# Redesigning a minibinder against a BlaI/MecI/CopY family regulator, mutation by mutation

The surface this binder covers is mostly greasy: helices lined with leucine, methionine and aromatic side chains, with a few lysines and an aspartate among them. It belongs to a BlaI/MecI/CopY family transcriptional regulator from Verrucomicrobiae, a family best known for repressors that control antibiotic resistance genes. The binder is a minibinder of 91 residues. Structures and outcomes here are all computed, not measured: a model decides whether each mutation helps, hurts or leaves binding alone.

Target sequence: MAGKPASSLTDNEWFLMNIVWELKRCAARDACKLAEERHGWAASTTKTYLSRLVEKGRLKATRIGNSFLYEPKSSLGASLREAADQLLEKMPGAFGGPLLAYMIGKTPLGADDVAALRKVLEEAEDDPDDGGGRP

Starting binder: SYEEEIEELFEELFEAFEEGDEDAFQEVFEELLELEDEIKKDPEEGEKYERLFDRQIFEVMDKMFKKSGARRPFRPFIRMIRGAIKFYREN

Here is the predicted structure of the unmutated complex.
Amino acid sequence: MAGKPASSLTDNEWFLMNIVWELKRCAARDACKLAEERHGWAASTTKTYLSRLVEKGRLKATRIGNSFLYEPKSSLGASLREAADQLLEKMPGAFGGPLLAYMIGKTPLGADDVAALRKVLEEAEDDPDDGGGRP
Amino acid sequence: SYEEEIEELFEELFEAFEEGDEDAFQEVFEELLELEDEIKKDPEEGEKYERLFDRQIFEVMDKMFKKSGARRPFRPFIRMIRGAIKFYREN
Repeated sequence: MAGKPASSLTDNEWFLMNIVWELKRCAARDACKLAEERHGWAASTTKTYLSRLVEKGRLKATRIGNSFLYEPKSSLGASLREAADQLLEKMPGAFGGPLLAYMIGKTPLGADDVAALRKVLEEAEDDPDDGGGRP
Repeated sequence: SYEEEIEELFEELFEAFEEGDEDAFQEVFEELLELEDEIKKDPEEGEKYERLFDRQIFEVMDKMFKKSGARRPFRPFIRMIRGAIKFYREN
């Protein structure tokens, strides 16, 4: 299925992904309304990007009657967890964890998503105990 | 001023990172969080300095992850956060 890795999204494609993540599930008209309010996009532009995000494997479109319902294949929280995991593989949790936790705390996520992300970050900080001799 | 204090602490934070000094990093970060709390209570210019504070966080994270070779996974993370928070969009 997926062509290039989803990490190749353009800024406009990320903008629309954030709208759909905010709505969780939406008809095209719902996404079009927010895209117009926030960026002045015409509805045709928004619909084009919705189709492209489905083609890139970032959205799922489900037919409901004569319309489509769009939803992200992964929630914003799950996507942030995956990104945080990858980042912490490259950096000791003592440095990256606090900063990532700070930024996540400013993000409008549900309490369950925040708790799950916090656990990922805390587990990275508790990674194998080279922790003898603590001050 | 808050501006000088913010900038100095973020420089110290990055220096602790470069030196691998986890204790110093944690200490400086705690000082930054205390400063943020103080800034939030400022009724006249708190919002201005809060935005500067948030911008500096993004900048230091970008430098840290670039230096650690993690810039590629960091960009999706930051785009997801910036779109959701709106503090880091150009007005």

In the starting model, binder helices 2 and 3 cover the target's F95, L99, Y102 and M103. Helix 4 covers W14, L80 and L87, with F77 touching five target residues. Charge pairs sit alongside: binder E36 and D54 with target K106, and binder R79 with target D11. Each variant below is built on the running best and compared with it.

## E to R at position 59, P to E at position 76

E59, on binder helix 3, has no steady target contact. P76, on helix 4, lies against target W14. This variant swaps the charge at 59 and puts a glutamate at 76.

Computed binding goes up, and the variant becomes the running best. R59 still touches nothing steadily, E76 stays against W14, and F58 lets go of M103. The contacts don't explain the gain. One possible reason is that proline lacks the backbone N-H that helices use, so glutamate may suit helix 4 better.

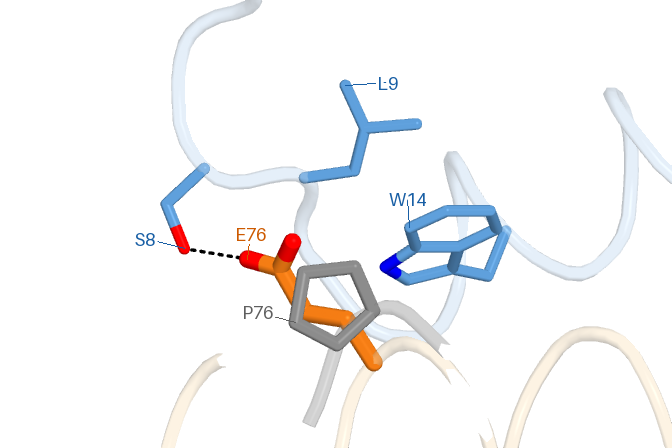
Close-up of P to E at position 76 with target residues S8, L9 and W14; the old side chain is gray, the new one orange and the target blue. Each close-up shows one of several predicted models, with close polar atoms joined by dashes; only those that persist from model to model count as bonds in the text.

## M to K at position 64, F to S at position 77, I to Y at position 78

M64, on helix 3, sits against target M91, F95 and L99. F77, on helix 4, fills a space among L80, A83, L87, L100 and I104, while its neighbor I78 only grazes M103. The mutations bring in a lysine, a small serine and a tyrosine.

The variant ranks far lower, and the running best stands. The model no longer places the binder with any confidence, so there are no new contacts to read. A likely reason is that a charge and a small polar group replace two hydrophobic side chains on a hydrophobic surface.

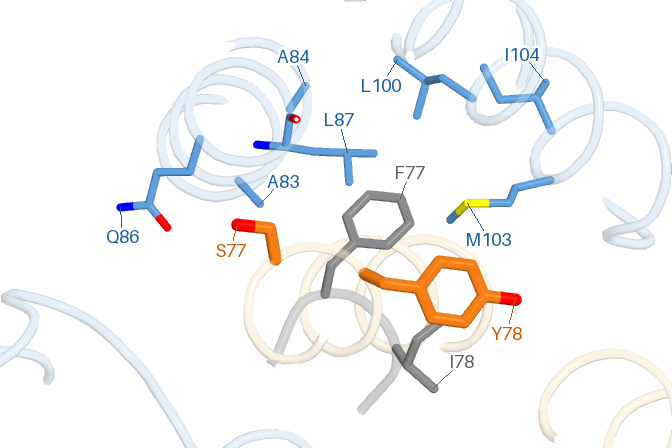
Close-up of F to S at position 77 and I to Y at position 78, with target residues A83, A84, Q86, L87, L100, M103 and I104.

## I to M at position 57, F to Y at position 58

Both positions are on helix 3. I57 touches target L99, Y102 and M103; F58 has no steady partner. One mutation trades a branched side chain for a flexible one, and the other adds a hydroxyl.

By the score the two designs are level, so the running best is kept. M57 holds only Y102, and Y58 still has no steady contact. Nearby, E50 loses its salt bridge with K106 and D54 its contact there. The contacts don't show why these losses cost nothing.

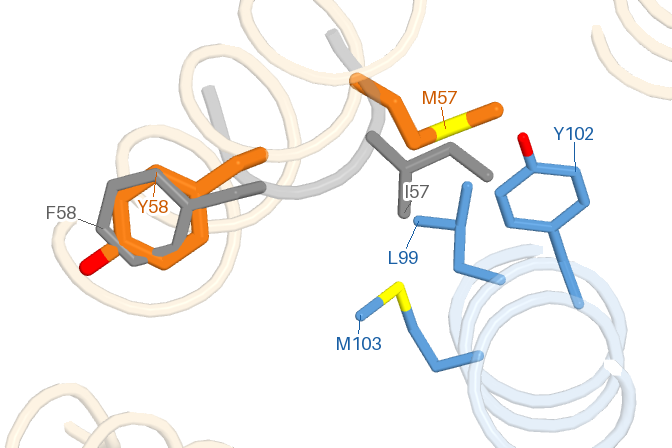
Close-up of I to M at position 57 and F to Y at position 58, with target residues L99, Y102 and M103.

## E to D at position 22, F to L at position 25, F to L at position 77, I to M at position 78

On helix 2, E22 rests on target A94 and F95, and F25 on F95 and L99. On helix 4 are F77, in its five-residue pocket, and I78, which grazes M103. All four mutations are conservative in character.

The variant comes out behind in the prediction and isn't carried forward. The whole pose shifts. D22 and L77 now make only glancing contact, L25 touches P92 and F95, and M78 finds T107 and L109. Leucine is smaller than phenylalanine, so it probably fills the space at 77 less well, though four mutations share the result.

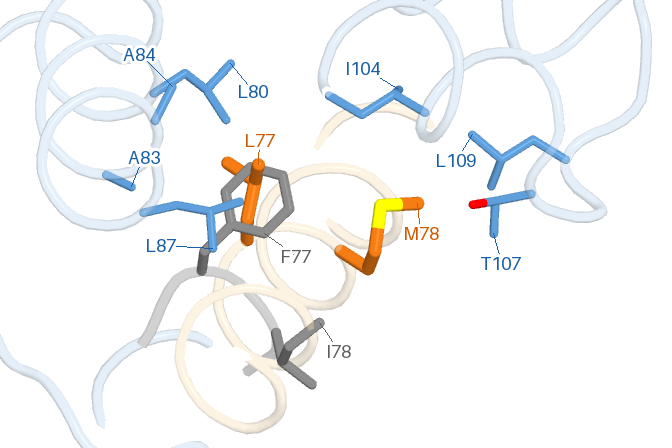
Close-up of F to L at position 77 and I to M at position 78, with target residues L80, A83, A84, L87, I104, T107 and L109.

## A to E at position 16, F to W at position 77, A to Y at position 84, F to V at position 87

A16, on helix 1, brushes target F95. F77 sits in its pocket on helix 4. On helix 5, A84 meets P108, and F87 lies against the target's N18, I19, E22 and R38. This variant enlarges three side chains and shrinks the one at 87.

It is much less likely to bind, by the model, and the running best is unchanged. No reliable placement remains. The indole at 77 may be too large for a space that held a phenyl ring, but nothing here separates it from the other three mutations.

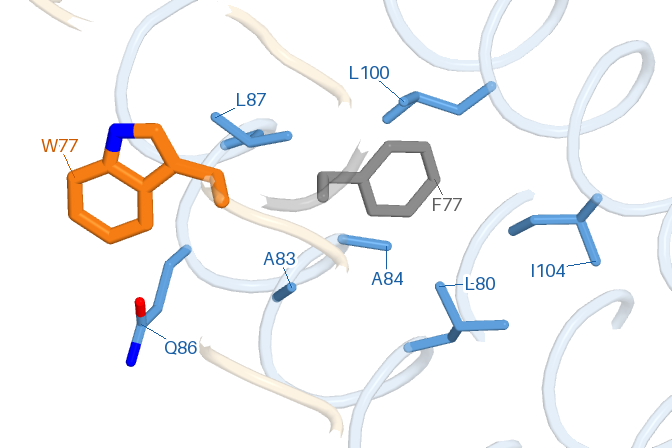
Close-up of F to W at position 77, laid onto the earlier design's pose, with target residues L80, A83, A84, Q86, L87, L100 and I104.

## F to M at position 29, R to A at position 72, F to W at position 77, R to E at position 79

F29, on helix 2, covers target P98, L99 and Y102. The other three positions are on helix 4: R72 grazes S8, F77 fills its pocket, and R79 pairs with D11 while lying against W14. The mutation at 79 reverses a charge.

Computed binding goes down by a wide margin, so the running best stays. Again the model can't settle on a pose. A glutamate facing D11 would swap attraction for repulsion, which is a plausible contributor, not a proven one.

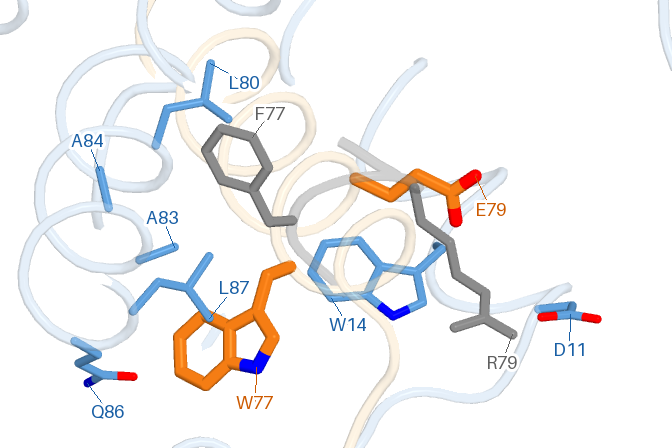
Close-up of F to W at position 77 and R to E at position 79, laid onto the earlier design's pose, with target residues D11, W14, L80, A83, A84, Q86 and L87.

## F to P at position 17, F to Y at position 25, F to M at position 29, L to M at position 33

F17, on helix 1, touches target F95. On helix 2, F25 covers F95 and L99, F29 covers P98, L99 and Y102, and L33 sits on Y102. All four are hydrophobic in the running best.

The variant is far inferior by the score and is dropped. Here the pose can still be read. P17 keeps F95, and Y25 touches A94 and F95 and hydrogen-bonds to the F95 backbone. M29 holds only L99, and M33 turns up against R134. Target Y102 thus loses two hydrophobic partners, a likely part of the cost.

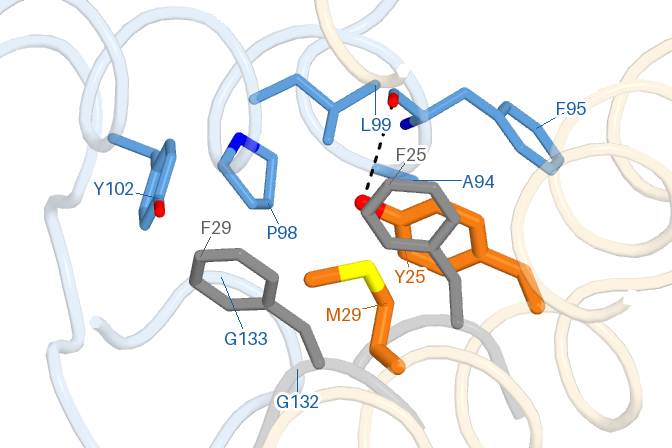
Close-up of F to Y at position 25 and F to M at position 29, with target residues A94, F95, P98, L99, Y102, G132 and G133.

## I to M at position 57, P to E at position 73

I57 again starts against target L99, Y102 and M103. P73, on helix 4, skims L87. This variant pairs methionine at 57 with a glutamate at 73.

The prediction can't separate it from the running best, which therefore stays. M57 keeps L99 and Y102 but loses M103, and E73 skims L87 just as the proline did. E50 and D54 lose their contacts with K106 once more. Isoleucine and methionine are both hydrophobic, which may be why the swap at 57 is tolerated.

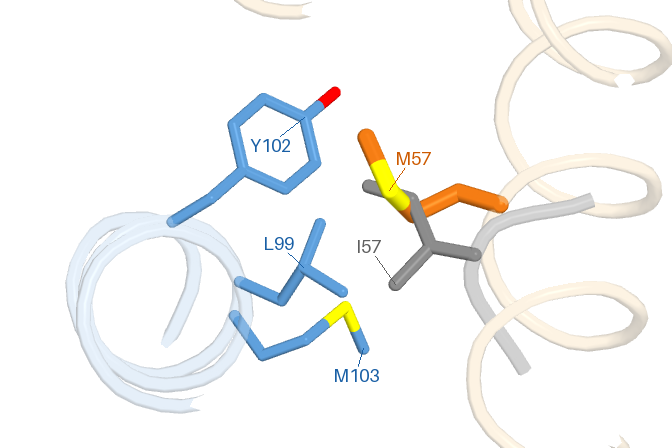
Close-up of I to M at position 57, with target residues L99, Y102 and M103.

## E to S at position 22, E to I at position 76

E22 lies along target A94 and F95, and E76 is on W14. The mutations remove both negative charges, leaving a small polar side chain at 22 and a hydrophobic one at 76.

This variant ranks lower, and the running best holds. I76 actually gains partners, touching D11, W14 and F15, while S22 keeps only F95. Meanwhile R79 loses both its salt bridge with D11 and its contact with W14. That lost charge pair may outweigh the added hydrophobic contact.

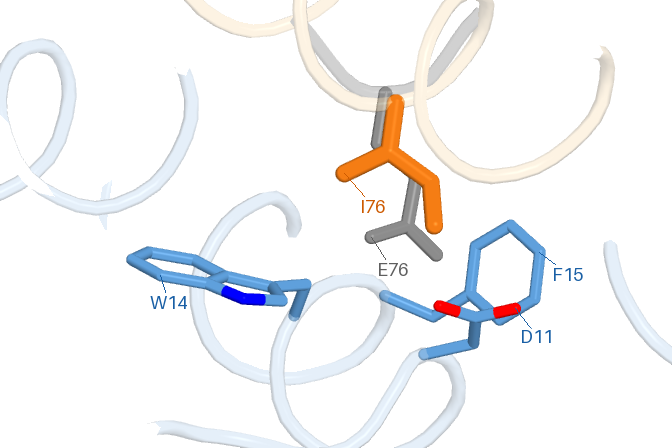
Close-up of E to I at position 76, the old binder laid onto the new pose, with target residues D11, W14 and F15.

## M to L at position 61, N to R at position 91

M61, on helix 3, touches target L99 and L100. N91, at the binder's C-terminal end, hydrogen-bonds to the target's E22. The mutations put leucine at 61 and arginine at 91.

The variant is less likely to bind, by the model, and the running best remains. L61 keeps both leucines and adds M103, so the contacts show no loss there. R91 has no steady partner, despite a charge opposite to that of the target's E22. The missing hydrogen bond may explain the drop.

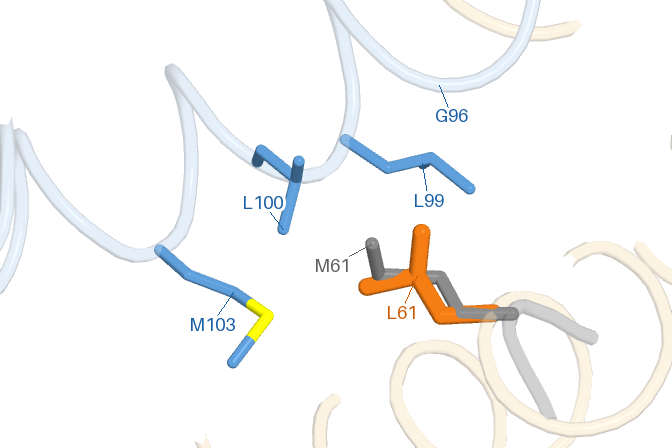
Close-up of M to L at position 61, the old binder laid onto the new pose, with target residues G96, L99, L100 and M103.

## K to R at position 40, I to M at position 57, F to A at position 65, I to L at position 81

K40, on helix 2, touches nothing steadily. On helix 3, I57 covers target L99, Y102 and M103, and F65 covers L87 and M91. I81, in the loop after helix 4, meets L80, M103, I104 and T107.

The variant comes out ahead in the prediction and becomes the running best. L81 gives up I104 but reaches L109. M57 keeps only Y102, A65 just brushes M91, and R40 ends up near the like-charged K106. S68 now touches M91. Leucine's fit at 81 may help, but four mutations arrive together and several contacts are lost.

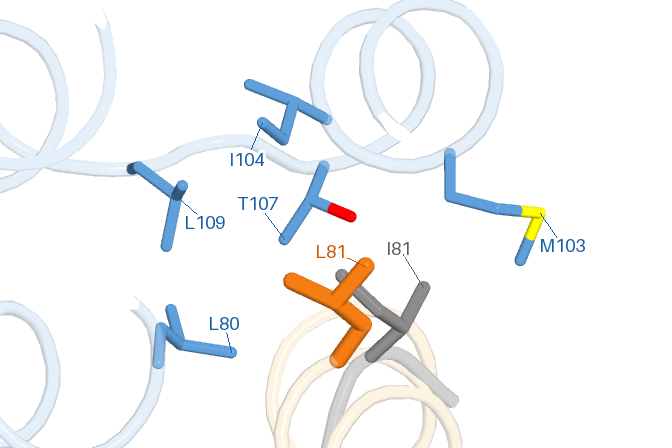
Close-up of I to L at position 81, with target residues L80, M103, I104, T107 and L109.

## P to E at position 73, K to R at position 86

In the new running best, P73 sits against target A83, Q86 and L87. K86, on helix 5, brushes the target's H39. The mutations add a negative charge at 73 and keep the positive one at 86.

Computed binding goes down, and the running best stays. E73 does form a salt bridge with K90 and still touches Q86 and L87, but it loses A83. R86 lies close to the target's R38, where like charges repel, a possible reason for the drop.

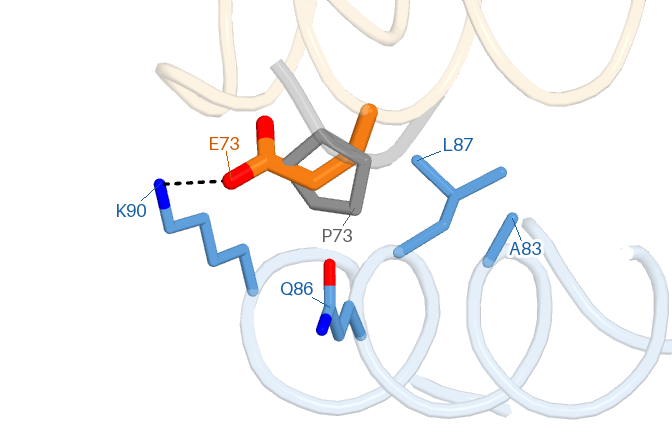
Close-up of P to E at position 73, with target residues A83, Q86, L87 and K90.

## F to R at position 53, P to S at position 73, F to Y at position 74, M to L at position 80

F53, on helix 3, grazes target Y102. On helix 4, P73 touches A83, Q86 and L87, F74 rests on L87, and M80 reaches W14, W21, L76, S79 and L80.

The variant ranks far lower and is set aside. L80 keeps all five partners, Y74 keeps L87, and S73 loses only A83. R53 touches Y102 and K106, but its charge matches the lysine's, and D54's salt bridge with K106 disappears. Crowding positive charge around K106 is the likeliest problem visible here.

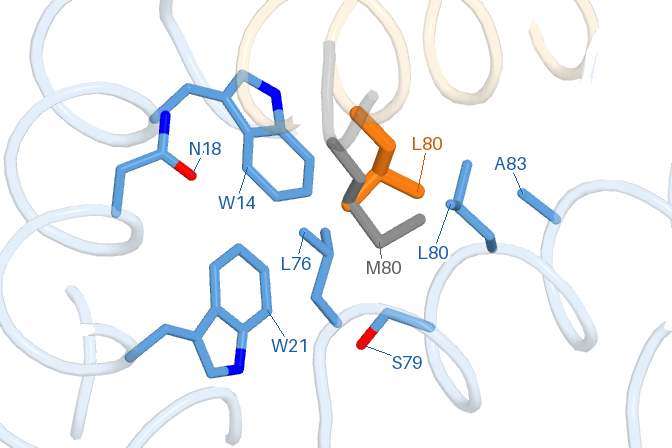
Close-up of M to L at position 80, with target residues W14, N18, W21, L76, S79, L80 and A83.

## F to D at position 29, M to Y at position 64

F29 still covers target P98, L99 and Y102, and M64 lies on M91 and L99. One mutation puts a negative charge on helix 2, the other a bulky aromatic ring on helix 3.

By the score this variant is far inferior, so nothing changes in the running best. The predicted pose is lost. An aspartate among hydrophobic residues is a probable cause, although the tyrosine can't be cleared.

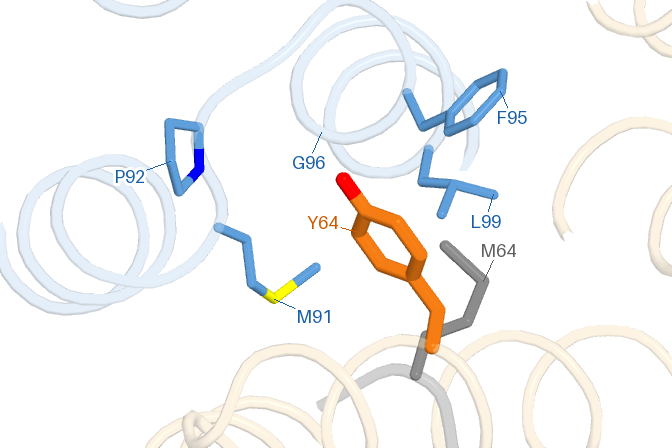
Close-up of M to Y at position 64, with target residues M91, P92, F95, G96 and L99.

## F to Y at position 58, R to P at position 82, K to R at position 86

Neither F58 nor R82, in the loop before helix 5, has a steady target contact, and K86 only brushes the target's H39. This variant changes all three.

It ranks higher and becomes the running best. Y58 remains without a partner. P82 now lies against P108 and L109, and the R86 side chain hydrogen-bonds to the K106 backbone, despite the like charge nearby. New contacts at 82 and 86 plausibly drive the gain, with their shares unknown.

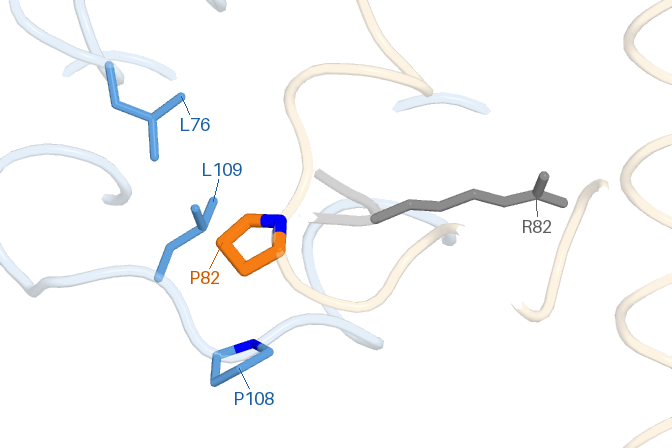
Close-up of R to P at position 82, the old binder laid onto the new pose, with target residues L76, P108 and L109.

## P to E at position 73, N to Q at position 91

P73 now touches target Q86 and L87, and N91 has no steady contact. Glutamate goes in at 73 and the longer glutamine at 91.

The variant comes out behind in the prediction, and the running best is kept. E73 gains K90, salt bridge included, while Q91 finds nothing. Elsewhere, E36 loses its hydrogen bond to Y102 and its salt bridge with K106, which may cost more than the new pair brings.

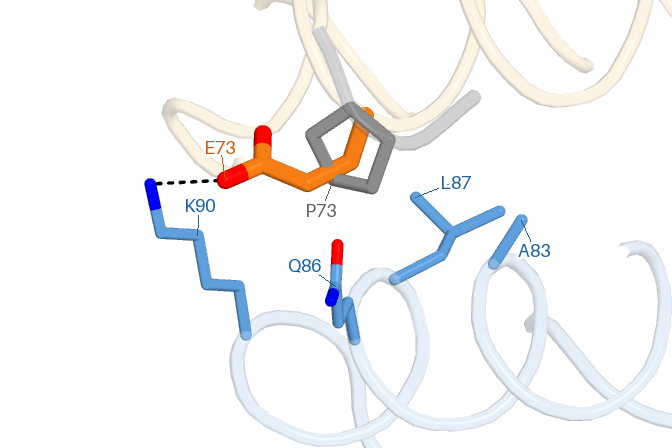
Close-up of P to E at position 73, with target residues A83, Q86, L87 and K90.

## S to F at position 68, I to V at position 78

S68, near the end of helix 3, touches target M91, and I78, on helix 4, touches M103. The first mutation adds a large aromatic ring, and the second trims a hydrophobic side chain.

This variant is more likely to bind, by the model, and becomes the running best. F68 spreads over K90, M91 and P92, V78 keeps M103, and E50 regains its salt bridge with K106. The larger hydrophobic surface at 68 is a reasonable explanation.

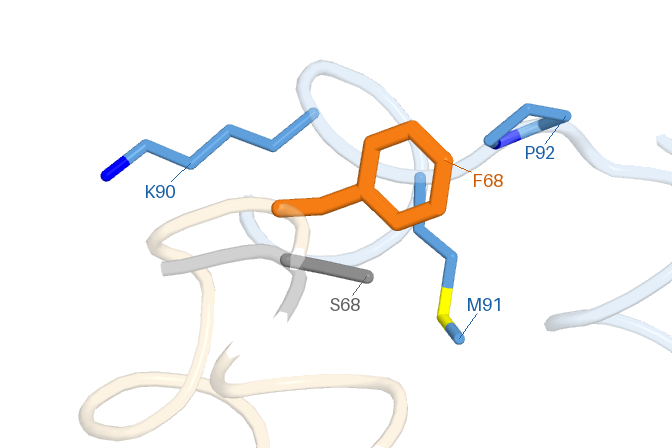
Close-up of S to F at position 68, with target residues K90, M91 and P92.

## P to K at position 82, R to K at position 86

P82 sits on target L109, and R86 hydrogen-bonds to the K106 backbone. Both become lysine.

Computed binding goes down sharply, and the running best stands. Neither lysine has a steady target contact, and E36 loses its hydrogen bond to Y102. Losing the contacts at 82 and 86 together probably accounts for much of the drop.

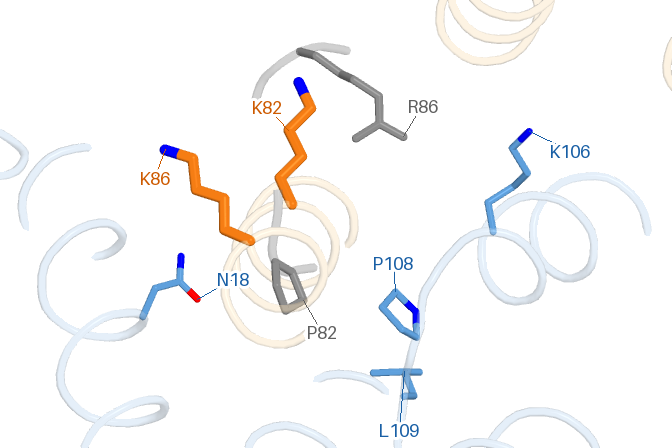
Close-up of P to K at position 82 and R to K at position 86, with target residues N18, K106, P108 and L109.

## F to H at position 25, M to L at position 80, L to D at position 81

F25 rests on target F95. M80 touches W14, W21, S79 and L80, and L81 touches L80, M103, T107 and L109. The mutations bring in histidine, leucine and aspartate.

The variant ranks far lower, and the running best is untouched. No dependable pose survives. A charged aspartate in L81's mostly hydrophobic surroundings is a likely culprit, though not an isolated one.

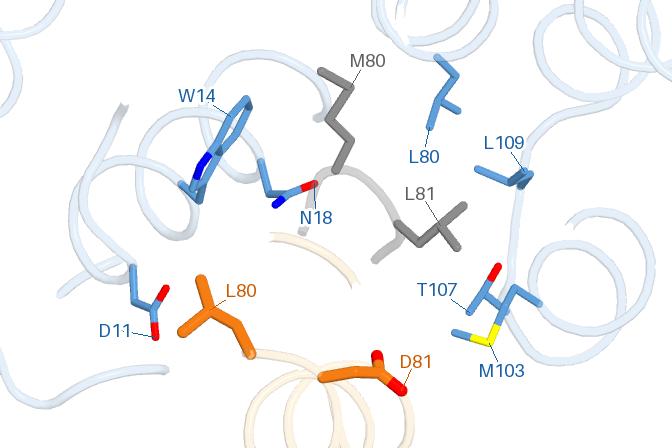
Close-up of M to L at position 80 and L to D at position 81, laid onto the earlier design's pose, with target residues D11, W14, N18, L80, M103, T107 and L109.

## The overall best

The best design overall is the variant that brought in F68 and V78, on top of the mutations carried forward before it. It ranks far above the starting binder in the prediction, with a confident modelled interface.

Final binder: SYEEEIEELFEELFEAFEEGDEDAFQEVFEELLELEDEIRKDPEEGEKYERLFDRQMYRVMDKMAKKFGARRPFREFVRMLPGAIRFYREN

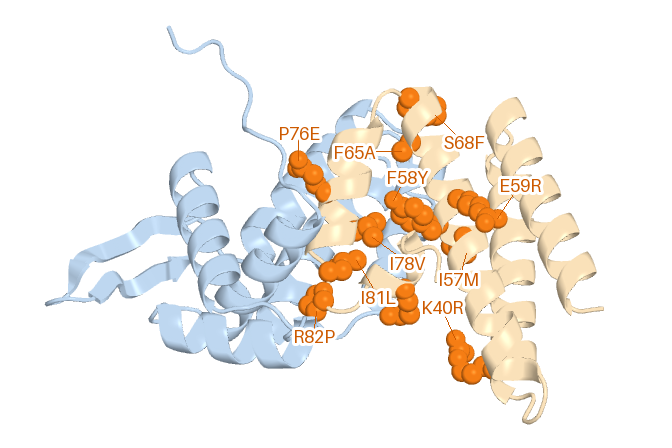
The whole final complex, with the target pale blue, the binder pale orange and the side chains that differ from the start shown as orange spheres.

## What this target wants from a binder

The predictions favor a hydrophobic core with a few well-placed polar contacts. Phenylalanine at 77 is central: serine, leucine and tryptophan there all appear in variants that rank lower, though always alongside other mutations. The same pattern, with the same doubt, holds for phenylalanine at 25 and 29 and methionine at 64, which cover the target's F95 and L99 region. Position 57 is more forgiving, taking isoleucine or methionine.

Around that core, the predictions favor a large aromatic side chain at 68 against M91 and P92, leucine at 81, and proline at 82 against L109. Arginine at 86 looks useful when it reaches the K106 backbone. Glutamate at 36 and arginine at 79 make charge pairs with K106 and D11 that seem worth protecting. Proline at 73 looks the safer choice, since glutamate there is level once and behind twice, even with a salt bridge to K90.

What to avoid, by these predictions, is a charge buried among the target's hydrophobic residues, a smaller side chain where phenylalanine fills a pocket, and extra positive charge beside K106 without a hydrogen bond to repay it. A new contact is not enough by itself: several variants gain one and still rank lower.